Biochemist: This site poses an awkward problem. Much of it is greasy helix, which wants nonpolar cover, yet lysines sit around that patch and want negative charge or hydrogen-bonding partners. A binder has to satisfy both at once. The target is a bacterial protein annotated as Primase C-terminal 2 domain-containing protein, and the chain we have may be only one domain of it. The binder is a nanobody.
Target sequence: MGKYGEVAVKAARYINECGDPRSAWEKASCEVFERGSSSQKKGCPKNAFLGLYGGKGKNATYAQAALAYLKANPNQNITADELWAIIMAGVHKAHNHQMDVVLSLYKEGLI
Starting nanobody: DVQLVESGGGLVQPGGSLRLSCAASESVSSDRFSAWYRQGPGEQRELVAVIFSEDDPNYADSVKGRFTISRDNAKNMVYLLMSNLRPEDTAVYYCNRDADAPWGQGTQVTVSS

The predicted pose of the binder on its target:
């Protein structure tokens, strides 16, 4: 599990105590990365995470489509990069850890 | 939960065309993805087309240039226009617009060989 997957799992578990997914992500990302670092503030994985809990935007739609794919193909052994390639359907677009978030949460049964 | 009903499948000759429809039982947010999948016998379910926004559809290489996904959010409909069909396009086709929605029954497309 990569560091953004670790952040996502921690954040999901913090949602109730923090009161909302955005605050939970802030708390979790600051535990894994240095506060204020580029890694801690990276938007793509954050917005993918938020999309699984009602957030909007393009990264939210990527996360939802990925979750739908995983549910359609349970028991498939797939990496985050492979999942991204499937969702992008051959379109060349950089993967910025969005699928690390989705896949880690799915494997942990949190989504 | 939103129910999804696929229709428009059938038996068609190679090179033919079909238009598949996906109706949602209740309103689905327009800021969600819309996608078509297909599954042949003994195969995993393949993502063939997806819309993340109104201007950004993605297609699997196997269908690129032959299939067109579209949606009509006012009518809660998603469509798949399939042209120049080949025997390998034979499958049950499923739509999805919500990762939490149950899958529909699908619609069978059979391209005669």

Structural biologist: Numbering simply runs along each chain as shown, so it won't match the usual antibody schemes. Also, every structure and binding outcome we discuss is computed, not measured.

Biochemist: What does the starting design touch?

Structural biologist: In the model, the binder's Phe52, in CDR2, packs against the target's Thr61, Tyr62, Ala65, Ile87 and Met88. Its Phe33, in CDR1, covers the target's Gln64, Ala65 and Ala68. At the charged edges, the binder's Asp31 pairs with the target's Lys56, and its Asp100, in CDR3, with the target's Lys71. Framework residues Tyr37, Gln44, Arg45, Leu47 and Trp103 add contacts along one side.

Biochemist: The first candidate combines p.Arg32Thr in CDR1 with p.Phe52Trp in CDR2. Arg32 only grazes the target's Gly51, Thr61 and Gln64, while Phe52 has the broad contact you just described. Does this variant bind less well than the incumbent?

Structural biologist: Yes, less well, by prediction, so the starting design stays. Trp52 still packs on the same five target residues, and Thr32 just brushes Thr61. The binder's Gln44 loses its contact with the target's Gln76. Perhaps the bulkier tryptophan fits less comfortably, but the two swaps can't be separated.

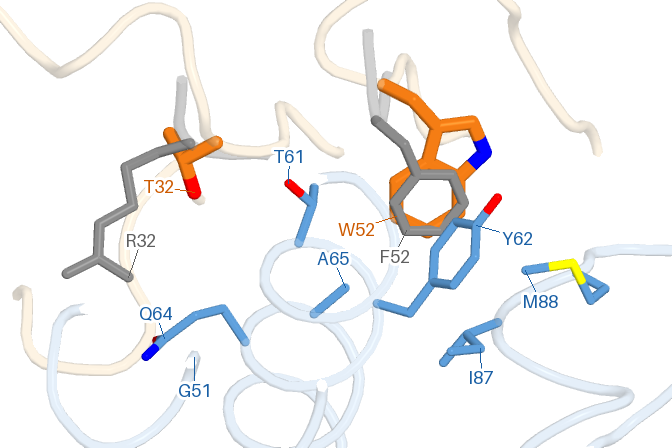
Close-up of p.Phe52Trp and p.Arg32Thr, with the old side chains gray, the new ones orange and target residues, including Thr61, Tyr62, Ala65, Ile87 and Met88, blue. These views use one predicted model apiece and draw its polar contacts as dashes; some don't hold up in repeat predictions, and the text doesn't count them.

Biochemist: Next, p.Phe52Asn in CDR2 with p.Asp100Thr in CDR3. One replaces the aromatic ring on the greasy patch, the other the acid paired with the target's Lys71. Is that something I'd regret ordering, binding-wise?

Structural biologist: Probably; computed binding gets much worse, and the incumbent stands. The model doesn't settle on a binding arrangement, so there are no new contacts to read. The likely reason is that a polar side chain replaces a nonpolar one while a charge opposite lysine disappears. How much each matters is unknown.

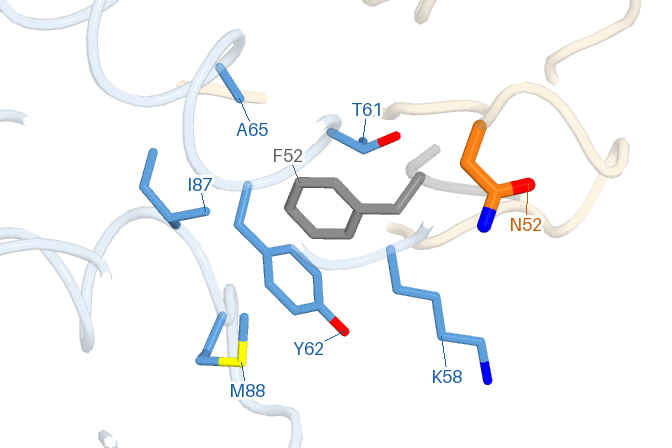
Close-up of p.Phe52Asn, with the target's Thr61, Tyr62, Ala65, Ile87 and Met88 among the residues drawn.

Biochemist: Now a single swap in CDR3, p.Ala99Pro. Ala99 packs on the target's Gln64, Leu67 and Ala68, and its backbone hydrogen-bonds to the target's Lys71. What would you expect?

Structural biologist: Stronger binding, according to the prediction, so Pro99 is carried forward. It keeps all of those contacts. In CDR2, the binder's Ser53 gains two hydrogen bonds: its side chain to the backbone of the target's Lys58, and its own backbone to the target's Thr61. Proline may help by offering a little more nonpolar surface to Leu67 and Ala68.

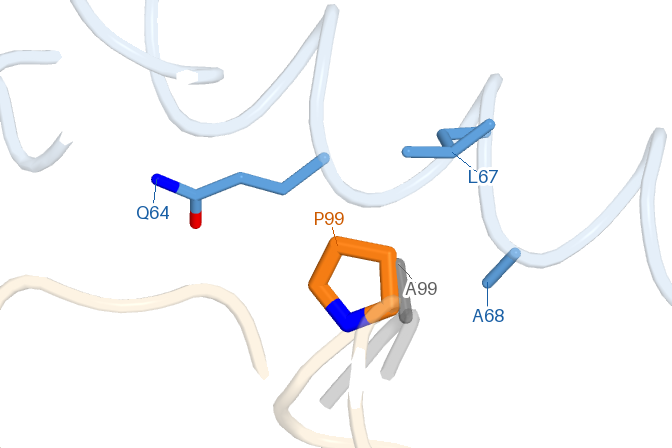
Close-up of p.Ala99Pro beside the target's Gln64, Leu67 and Ala68.

Biochemist: On that new incumbent, the next candidate pairs p.Arg32Ser in CDR1 with p.Ser53Asn in CDR2. Arg32 skims the target's Thr61 and Gln64; Ser53 makes the two hydrogen bonds you just mentioned. How does this alter recognition?

Structural biologist: It is predicted to be about the same, so the incumbent isn't replaced. Ser32 skims the same two residues. Asn53 lies only lightly against the target's Gly57, Lys58 and Thr61, without the hydrogen bonds. Meanwhile the binder's Glu54 gives up a salt bridge with the target's Lys58 and neighboring Asp55 makes one instead, which may help explain the even balance.

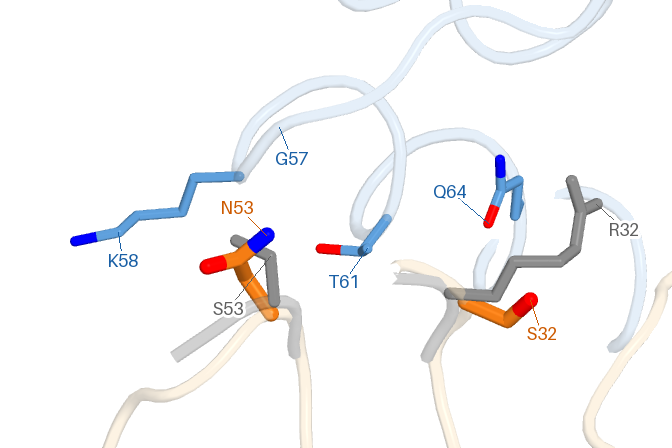
Close-up of p.Ser53Asn and p.Arg32Ser near the target's Gly57, Lys58, Thr61 and Gln64.

Biochemist: Then p.Arg32Lys in CDR1 with p.Asn58Ala in CDR2. Arg32 has the same light contacts as before. The side chain of Asn58 hydrogen-bonds to the backbone of the target's Met88 and packs on its Val91. Is losing that bad news for binding?

Structural biologist: No, it's good news in the prediction, and both swaps are kept. Lys32 repeats arginine's slight contacts. Ala58 packs on the target's Met88 and Ala89. The binder's Tyr37 gains a side-chain hydrogen bond to the backbone of the target's Tyr69, though Gln44 and Arg45 lose contacts. A small nonpolar residue may simply suit the surface around Met88 better, but the pair was tried together, so neither swap earns the credit alone.

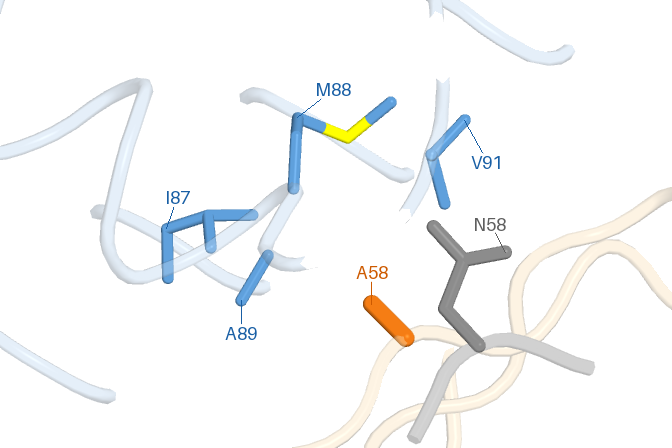
Close-up of p.Asn58Ala near the target's Ile87, Met88, Ala89 and Val91.

Biochemist: Here is a quieter one: p.Ser34Ala in CDR1, where Ser34 has no steady contact with the target. Does it strengthen the binder's hold?

Structural biologist: No, binding is predicted to get weaker, so Ser34 remains. Ala34 doesn't reach the target either, and the backbone of the binder's Arg45 even gains a hydrogen bond to the target's Asn73. The contacts don't explain this loss.

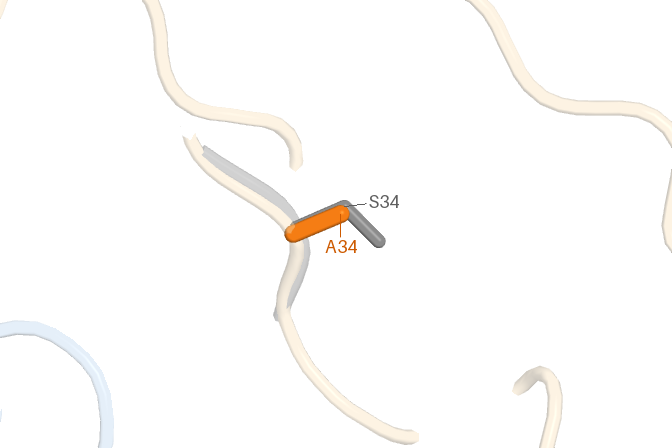
Close-up of p.Ser34Ala, with no target residue close enough to be drawn.

Biochemist: The next candidate has p.Phe33Tyr in CDR1 and p.Pro99Val in CDR3. Phe33 packs on the target's Gln64, Ala65 and Ala68, and Pro99 on its Gln64, Leu67 and Ala68. Does it bind less well than the incumbent?

Structural biologist: No, the prediction has it binding about as well, which isn't enough to displace the incumbent. Tyr33 keeps every contact of phenylalanine, and Val99 keeps proline's while adding the target's Lys71. Both swaps conserve the broad character of the side chain, aromatic in one case and nonpolar in the other, which probably accounts for the small effect.

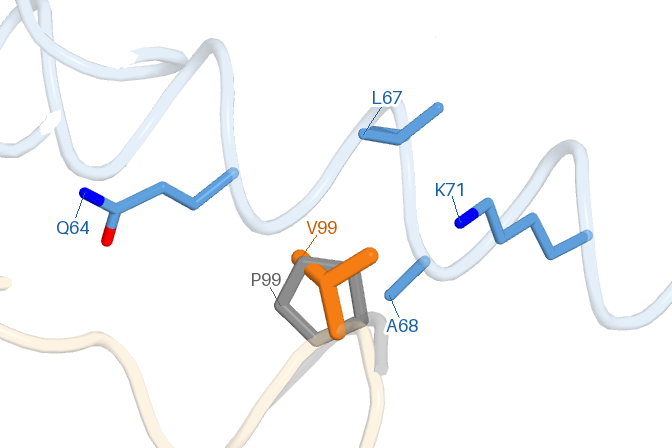
Close-up of p.Pro99Val near the target's Gln64, Leu67, Ala68 and Lys71.

Biochemist: Three swaps now: p.Phe52Trp and p.Asp56Leu in CDR2, and p.Asp100Val in CDR3. Phe52 packs on the target's Thr61, Tyr62, Ile87 and Met88, Asp56 grazes its Val91, and Asp100 holds its Lys71 by charge. Would I regret ordering it?

Structural biologist: Probably, since modelled binding falls sharply; the incumbent is unchanged. No dependable arrangement emerges, so the new contacts are unknown. Valine can't form a salt bridge with Lys71, a plausible contributor, but three changes at once leave the blame shared.

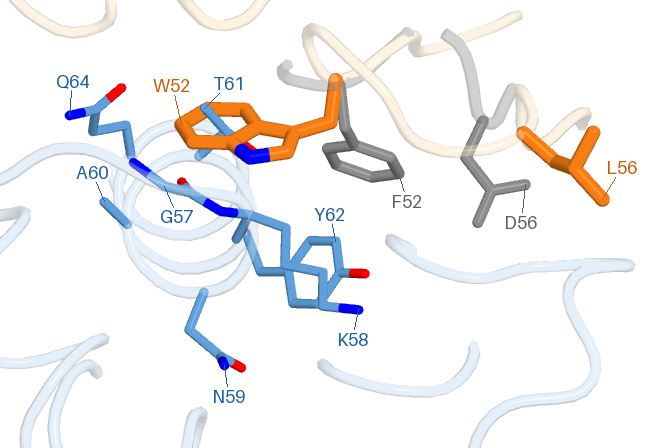
Close-up of p.Phe52Trp and p.Asp56Leu, the variant laid onto the earlier design's pose, with the target's Lys58, Thr61, Tyr62 and Gln64 among the residues drawn.

Biochemist: Take CDR1 by itself, then: p.Phe33Pro, replacing the ring that covers the target's Gln64, Ala65 and Ala68. What should I expect?

Structural biologist: Weaker binding, likely, from the prediction, so Phe33 stays for now. Pro33 packs on the target's Thr61, Gln64 and Ala65 but no longer on Ala68. The smaller side chain probably covers less of the greasy surface.

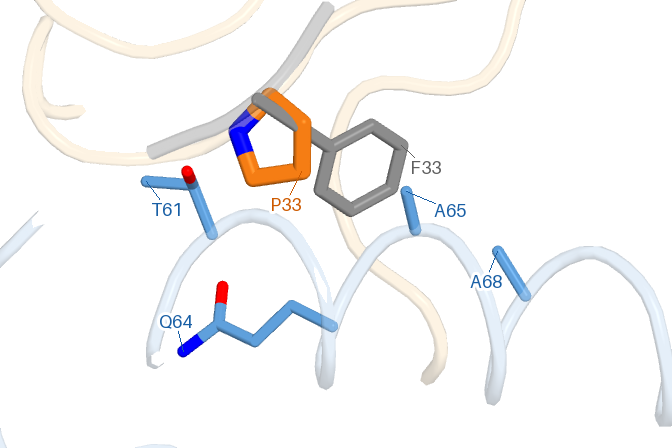
Close-up of p.Phe33Pro near the target's Thr61, Gln64, Ala65 and Ala68.

Biochemist: Two CDR3 swaps next, p.Asn96Gly and p.Asp100Val. Asn96 only brushes the target's Ala68, whereas Asp100 has its salt bridge with the target's Lys71. How does recognition change?

Structural biologist: It worsens greatly in the prediction, and the incumbent holds. Once more, no trustworthy placement of the binder comes out. Losing the negative charge opposite Lys71 is the likelier culprit, given how little Asn96 touches, though glycine could also loosen the loop.

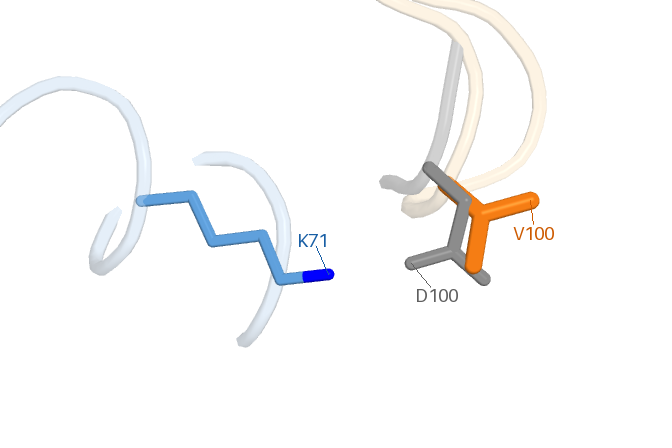
Close-up of p.Asp100Val beside the target's Lys71.

Biochemist: Back to the greasy patch, with p.Lys32Thr in CDR1 and p.Phe52Leu in CDR2. Lys32 lightly touches the target's Thr61 and Gln64; Phe52 spans its Thr61, Tyr62, Ile87 and Met88. Is this bad news?

Structural biologist: Yes, and a large drop is predicted, so neither swap is kept. Thr32 actually gains a hydrogen bond to the target's Gln64. Leu52, however, no longer reaches Ile87, and the binder's Ala58 and Tyr59 lose contacts with the target's Met88 and Ala89. Leucine is smaller than phenylalanine and lacks the flat ring, which may be why the patch is less well covered.

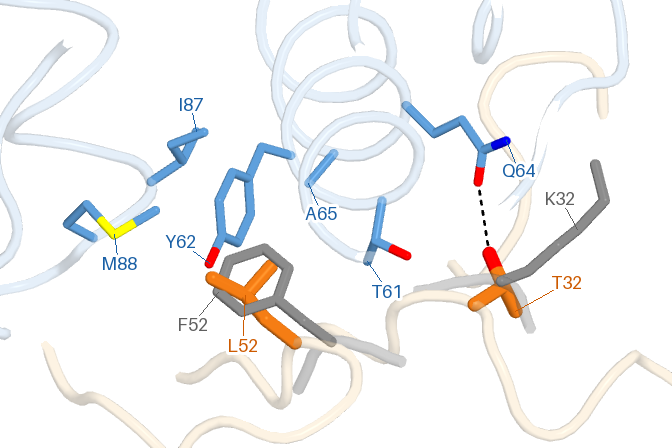
Close-up of p.Phe52Leu and p.Lys32Thr, with the target's Thr61, Tyr62, Gln64, Ile87 and Met88 among the residues drawn.

Biochemist: The same p.Phe52Leu returns with a different partner, p.Glu54Asp, also in CDR2. Glu54 only skims the target's Lys58. Does this pair strengthen the hold?

Structural biologist: No, binding is expected to be far weaker, and the incumbent stays. Asp54 skims Lys58 just as glutamate did. Leu52 keeps the target's Thr61 and Tyr62 but loses both Ile87 and Met88, and the binder's Ala58 also comes away from Met88. The shrunken nonpolar contact is the likelier cause, though the pair isn't separated.

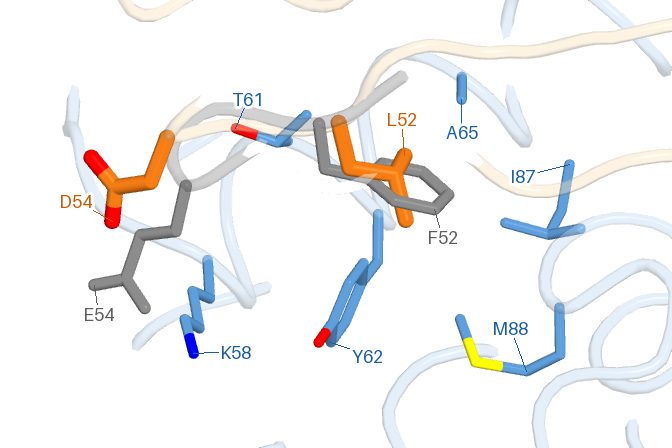
Close-up of p.Phe52Leu and p.Glu54Asp, with the target's Lys58, Thr61, Tyr62, Ile87 and Met88 among the residues drawn.

Biochemist: Now p.Phe33Pro in CDR1 comes back, joined by p.Phe52Ile in CDR2. The old rings cover the target's Gln64, Ala65 and Ala68 from position 33, and its Thr61, Tyr62, Ile87 and Met88 from position 52. Does the variant bind less well?

Structural biologist: Yes, far less well, by prediction; both phenylalanines remain. Pro33 packs as it did alone, and Ile52 loses the target's Met88. This comparison is useful: against the same incumbent, Pro33 alone gave a smaller predicted loss, so Ile52 appears to add harm of its own, perhaps because it lacks the ring's reach.

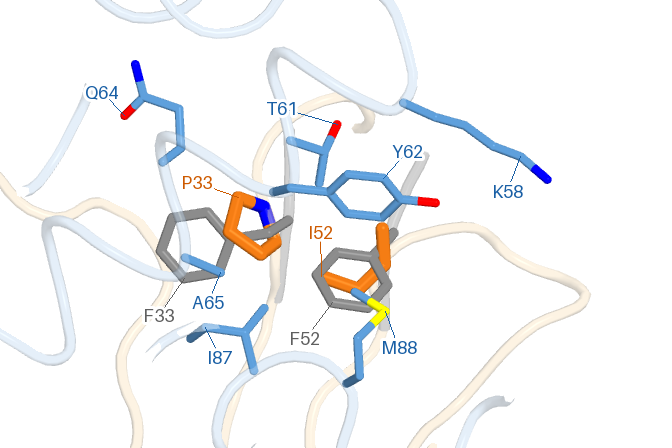
Close-up of p.Phe52Ile and p.Phe33Pro, with the target's Thr61, Tyr62, Gln64, Ala65, Ile87 and Met88 among the residues drawn.

Biochemist: Another outing for p.Phe33Pro, this time with p.Pro57Ile in CDR2 and p.Asp100Asn in CDR3. Phe33 has its usual contacts, Pro57 grazes the target's Val91, and Asp100 pairs with its Lys71. Would I regret this one?

Structural biologist: No, it improves predicted binding, and all three swaps are carried forward. Asn100 hydrogen-bonds to Lys71 in place of the salt bridge, Ile57 still only grazes Val91, and Pro33 sits on the target's Thr61, Gln64 and Ala65. The binder's Asp56 gains a hydrogen bond to the target's Tyr62, and Arg45 recovers contacts with its Ala72 and Asn73. Since Pro33 alone looked harmful, the gain probably depends on the other two swaps or on the combination. Asparagine, being polar, can at least still serve the lysine.

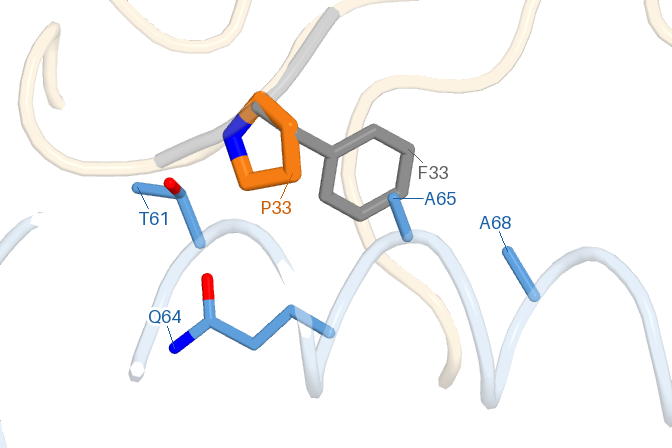
Close-up of p.Phe33Pro near the target's Thr61, Gln64, Ala65 and Ala68.

Biochemist: On that incumbent, p.Pro33Ser in CDR1 goes with p.Ile57Met in CDR2. Pro33 packs on the target's Thr61, Gln64 and Ala65; Ile57 barely meets its Val91. What do you expect?

Structural biologist: Weaker binding, likely, in the prediction, so the incumbent stays. The side chain of Ser33 hydrogen-bonds to the backbone of the target's Thr61 but no longer packs on Gln64 or Ala65. Met57 touches Val91 as slightly as before. A small polar residue probably covers the nonpolar surface less well, though methionine may share the blame.

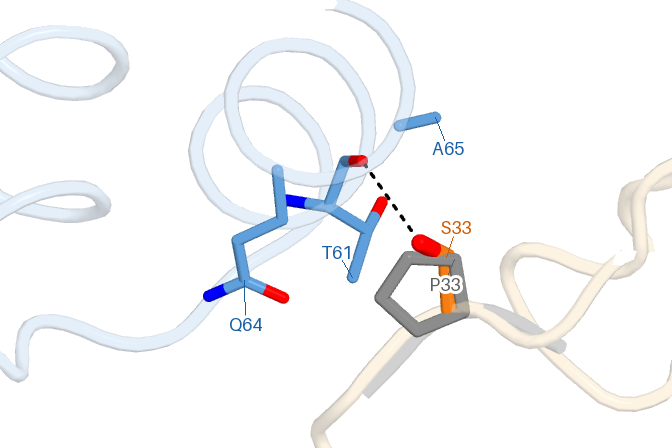
Close-up of p.Pro33Ser near the target's Thr61, Gln64 and Ala65.

Biochemist: A single swap in CDR2, p.Asp56Arg. Asp56 packs on the target's Tyr62 and hydrogen-bonds to it. How does arginine alter recognition?

Structural biologist: Recognition worsens badly in the model, and Asp56 is retained. There is no reliable arrangement from which to read arginine's contacts. With only one change, the loss belongs to this swap. Its longer side chain and reversed charge, close to the target's Lys58, are the probable trouble.

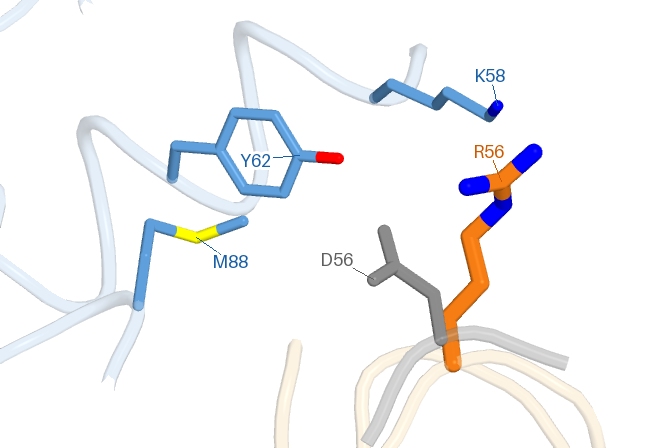
Close-up of p.Asp56Arg, the variant laid onto the earlier design's pose, near the target's Lys58, Tyr62 and Met88.

Biochemist: Next, p.Asp31Ser in CDR1 with p.Ala58Asp in CDR2. Asp31 forms a salt bridge with the target's Lys56, and Ala58 packs on its Met88. Bad news for binding?

Structural biologist: Yes, with a large predicted loss; the incumbent is untouched. The modelled complex is too uncertain to show new contacts. The pair removes a charge where a lysine wants one and puts a charge against nonpolar Met88. Either could hurt, and nothing here separates them.

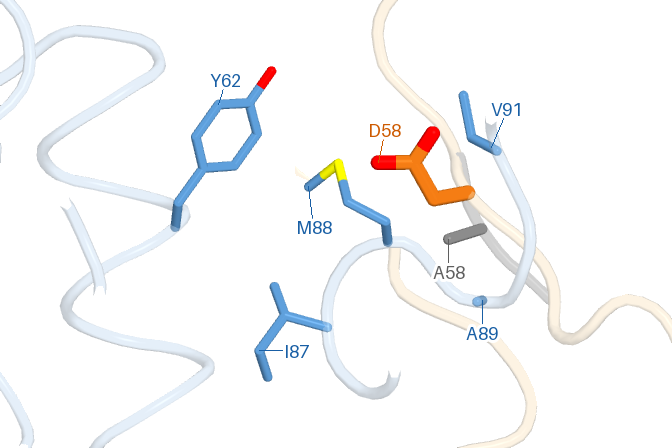
Close-up of p.Ala58Asp near the target's Tyr62, Ile87, Met88, Ala89 and Val91.

Biochemist: Three more together: p.Asp56Ile in CDR2, with p.Pro99Glu and p.Asn100Trp in CDR3. Asp56 holds the target's Tyr62, Pro99 packs on its Gln64, Leu67 and Ala68, and Asn100 hydrogen-bonds to its Lys71. Does this strengthen the hold?

Structural biologist: No, binding is predicted to become far weaker, so none of them is kept. The model can't place this variant with confidence. Glutamate would bring charge to the greasy surface beside Leu67 and Ala68, a likely part of the problem, but the three effects are tangled.

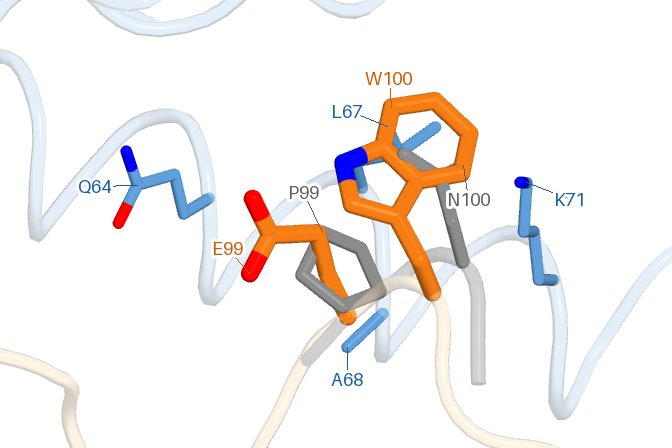
Close-up of p.Pro99Glu and p.Asn100Trp near the target's Gln64, Leu67, Ala68 and Lys71.

Biochemist: And p.Pro33His in CDR1 with p.Ile57Met and p.Ala58Leu in CDR2? Pro33 packs on the target's Thr61, Gln64 and Ala65, Ile57 grazes its Val91, and Ala58 packs on its Met88. Does that bind less well than the incumbent?

Structural biologist: Yes, far less well, by prediction, and the incumbent stands. Without a settled pose, the contacts can't say why. Leucine's extra bulk in place of alanine may crowd the surface near Met88, but that is only one of three changes.

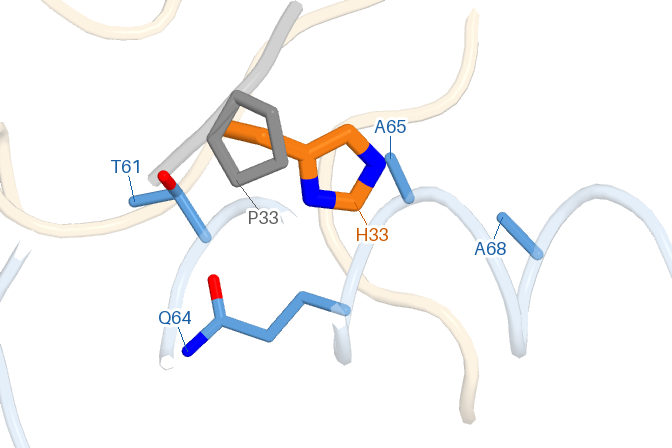
Close-up of p.Pro33His near the target's Thr61, Gln64, Ala65 and Ala68.

Biochemist: So which design comes out on top overall?

Structural biologist: The one that brought in Pro33, Ile57 and Asn100, on top of the earlier Pro99, Lys32 and Ala58. It is predicted to bind far better than the starting nanobody, and its modelled interface is confident.
Best design: DVQLVESGGGLVQPGGSLRLSCAASESVSSDKPSAWYRQGPGEQRELVAVIFSEDDIAYADSVKGRFTISRDNAKNMVYLLMSNLRPEDTAVYYCNRDPNAPWGQGTQVTVSS

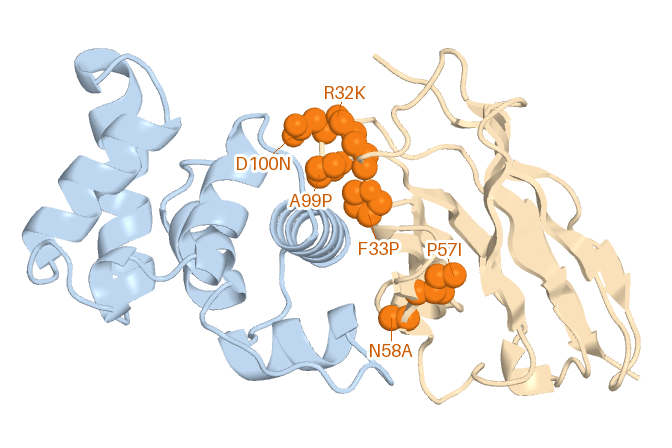
The whole final complex, with the target pale blue, the binder pale orange and the side chains that differ from the start shown as orange spheres.

Biochemist: What, then, does this target want from a binder?

Structural biologist: First, an aromatic ring at binder position 52. The predictions favor phenylalanine there, across the target's Thr61, Tyr62, Ile87 and Met88. Candidates with tryptophan, leucine, isoleucine or asparagine all lose, though always with a partner swap; the isoleucine comparison is the clearest. Near the target's Leu67 and Ala68, position 99 favors a compact nonpolar residue: proline helps on its own, and valine appears tolerable.

Biochemist: And the lysines?

Structural biologist: Give each a suitable partner. At position 100, facing the target's Lys71, aspartate or asparagine works in the predictions, while every candidate with threonine, valine or tryptophan falls far behind, always in company. Keep Asp31 opposite Lys56, though its one replacement was also paired. Keep Asp56 by Tyr62 too, where arginine alone is very costly.

Biochemist: Which positions call for more caution?

Structural biologist: Position 58 seems to favor small, nonpolar alanine by Met88; aspartate and leucine appear only in losing combinations. Position 33 depends on context: phenylalanine and tyrosine look equivalent earlier, proline hurts alone yet belongs to the best design, and serine and histidine occur only in losing groups. Ile57 and Lys32 travel with winning combinations, but their own value is unproven. Leave Ser34 alone, even without a contact to explain why. The framework contacts from Tyr37, Gln44, Arg45, Leu47 and Trp103 were never varied, so preserving them is prudent rather than tested. In short, the predictions favor close nonpolar cover on the helices and polar or acidic partners for the lysines, and they warn against putting charge on the greasy patch.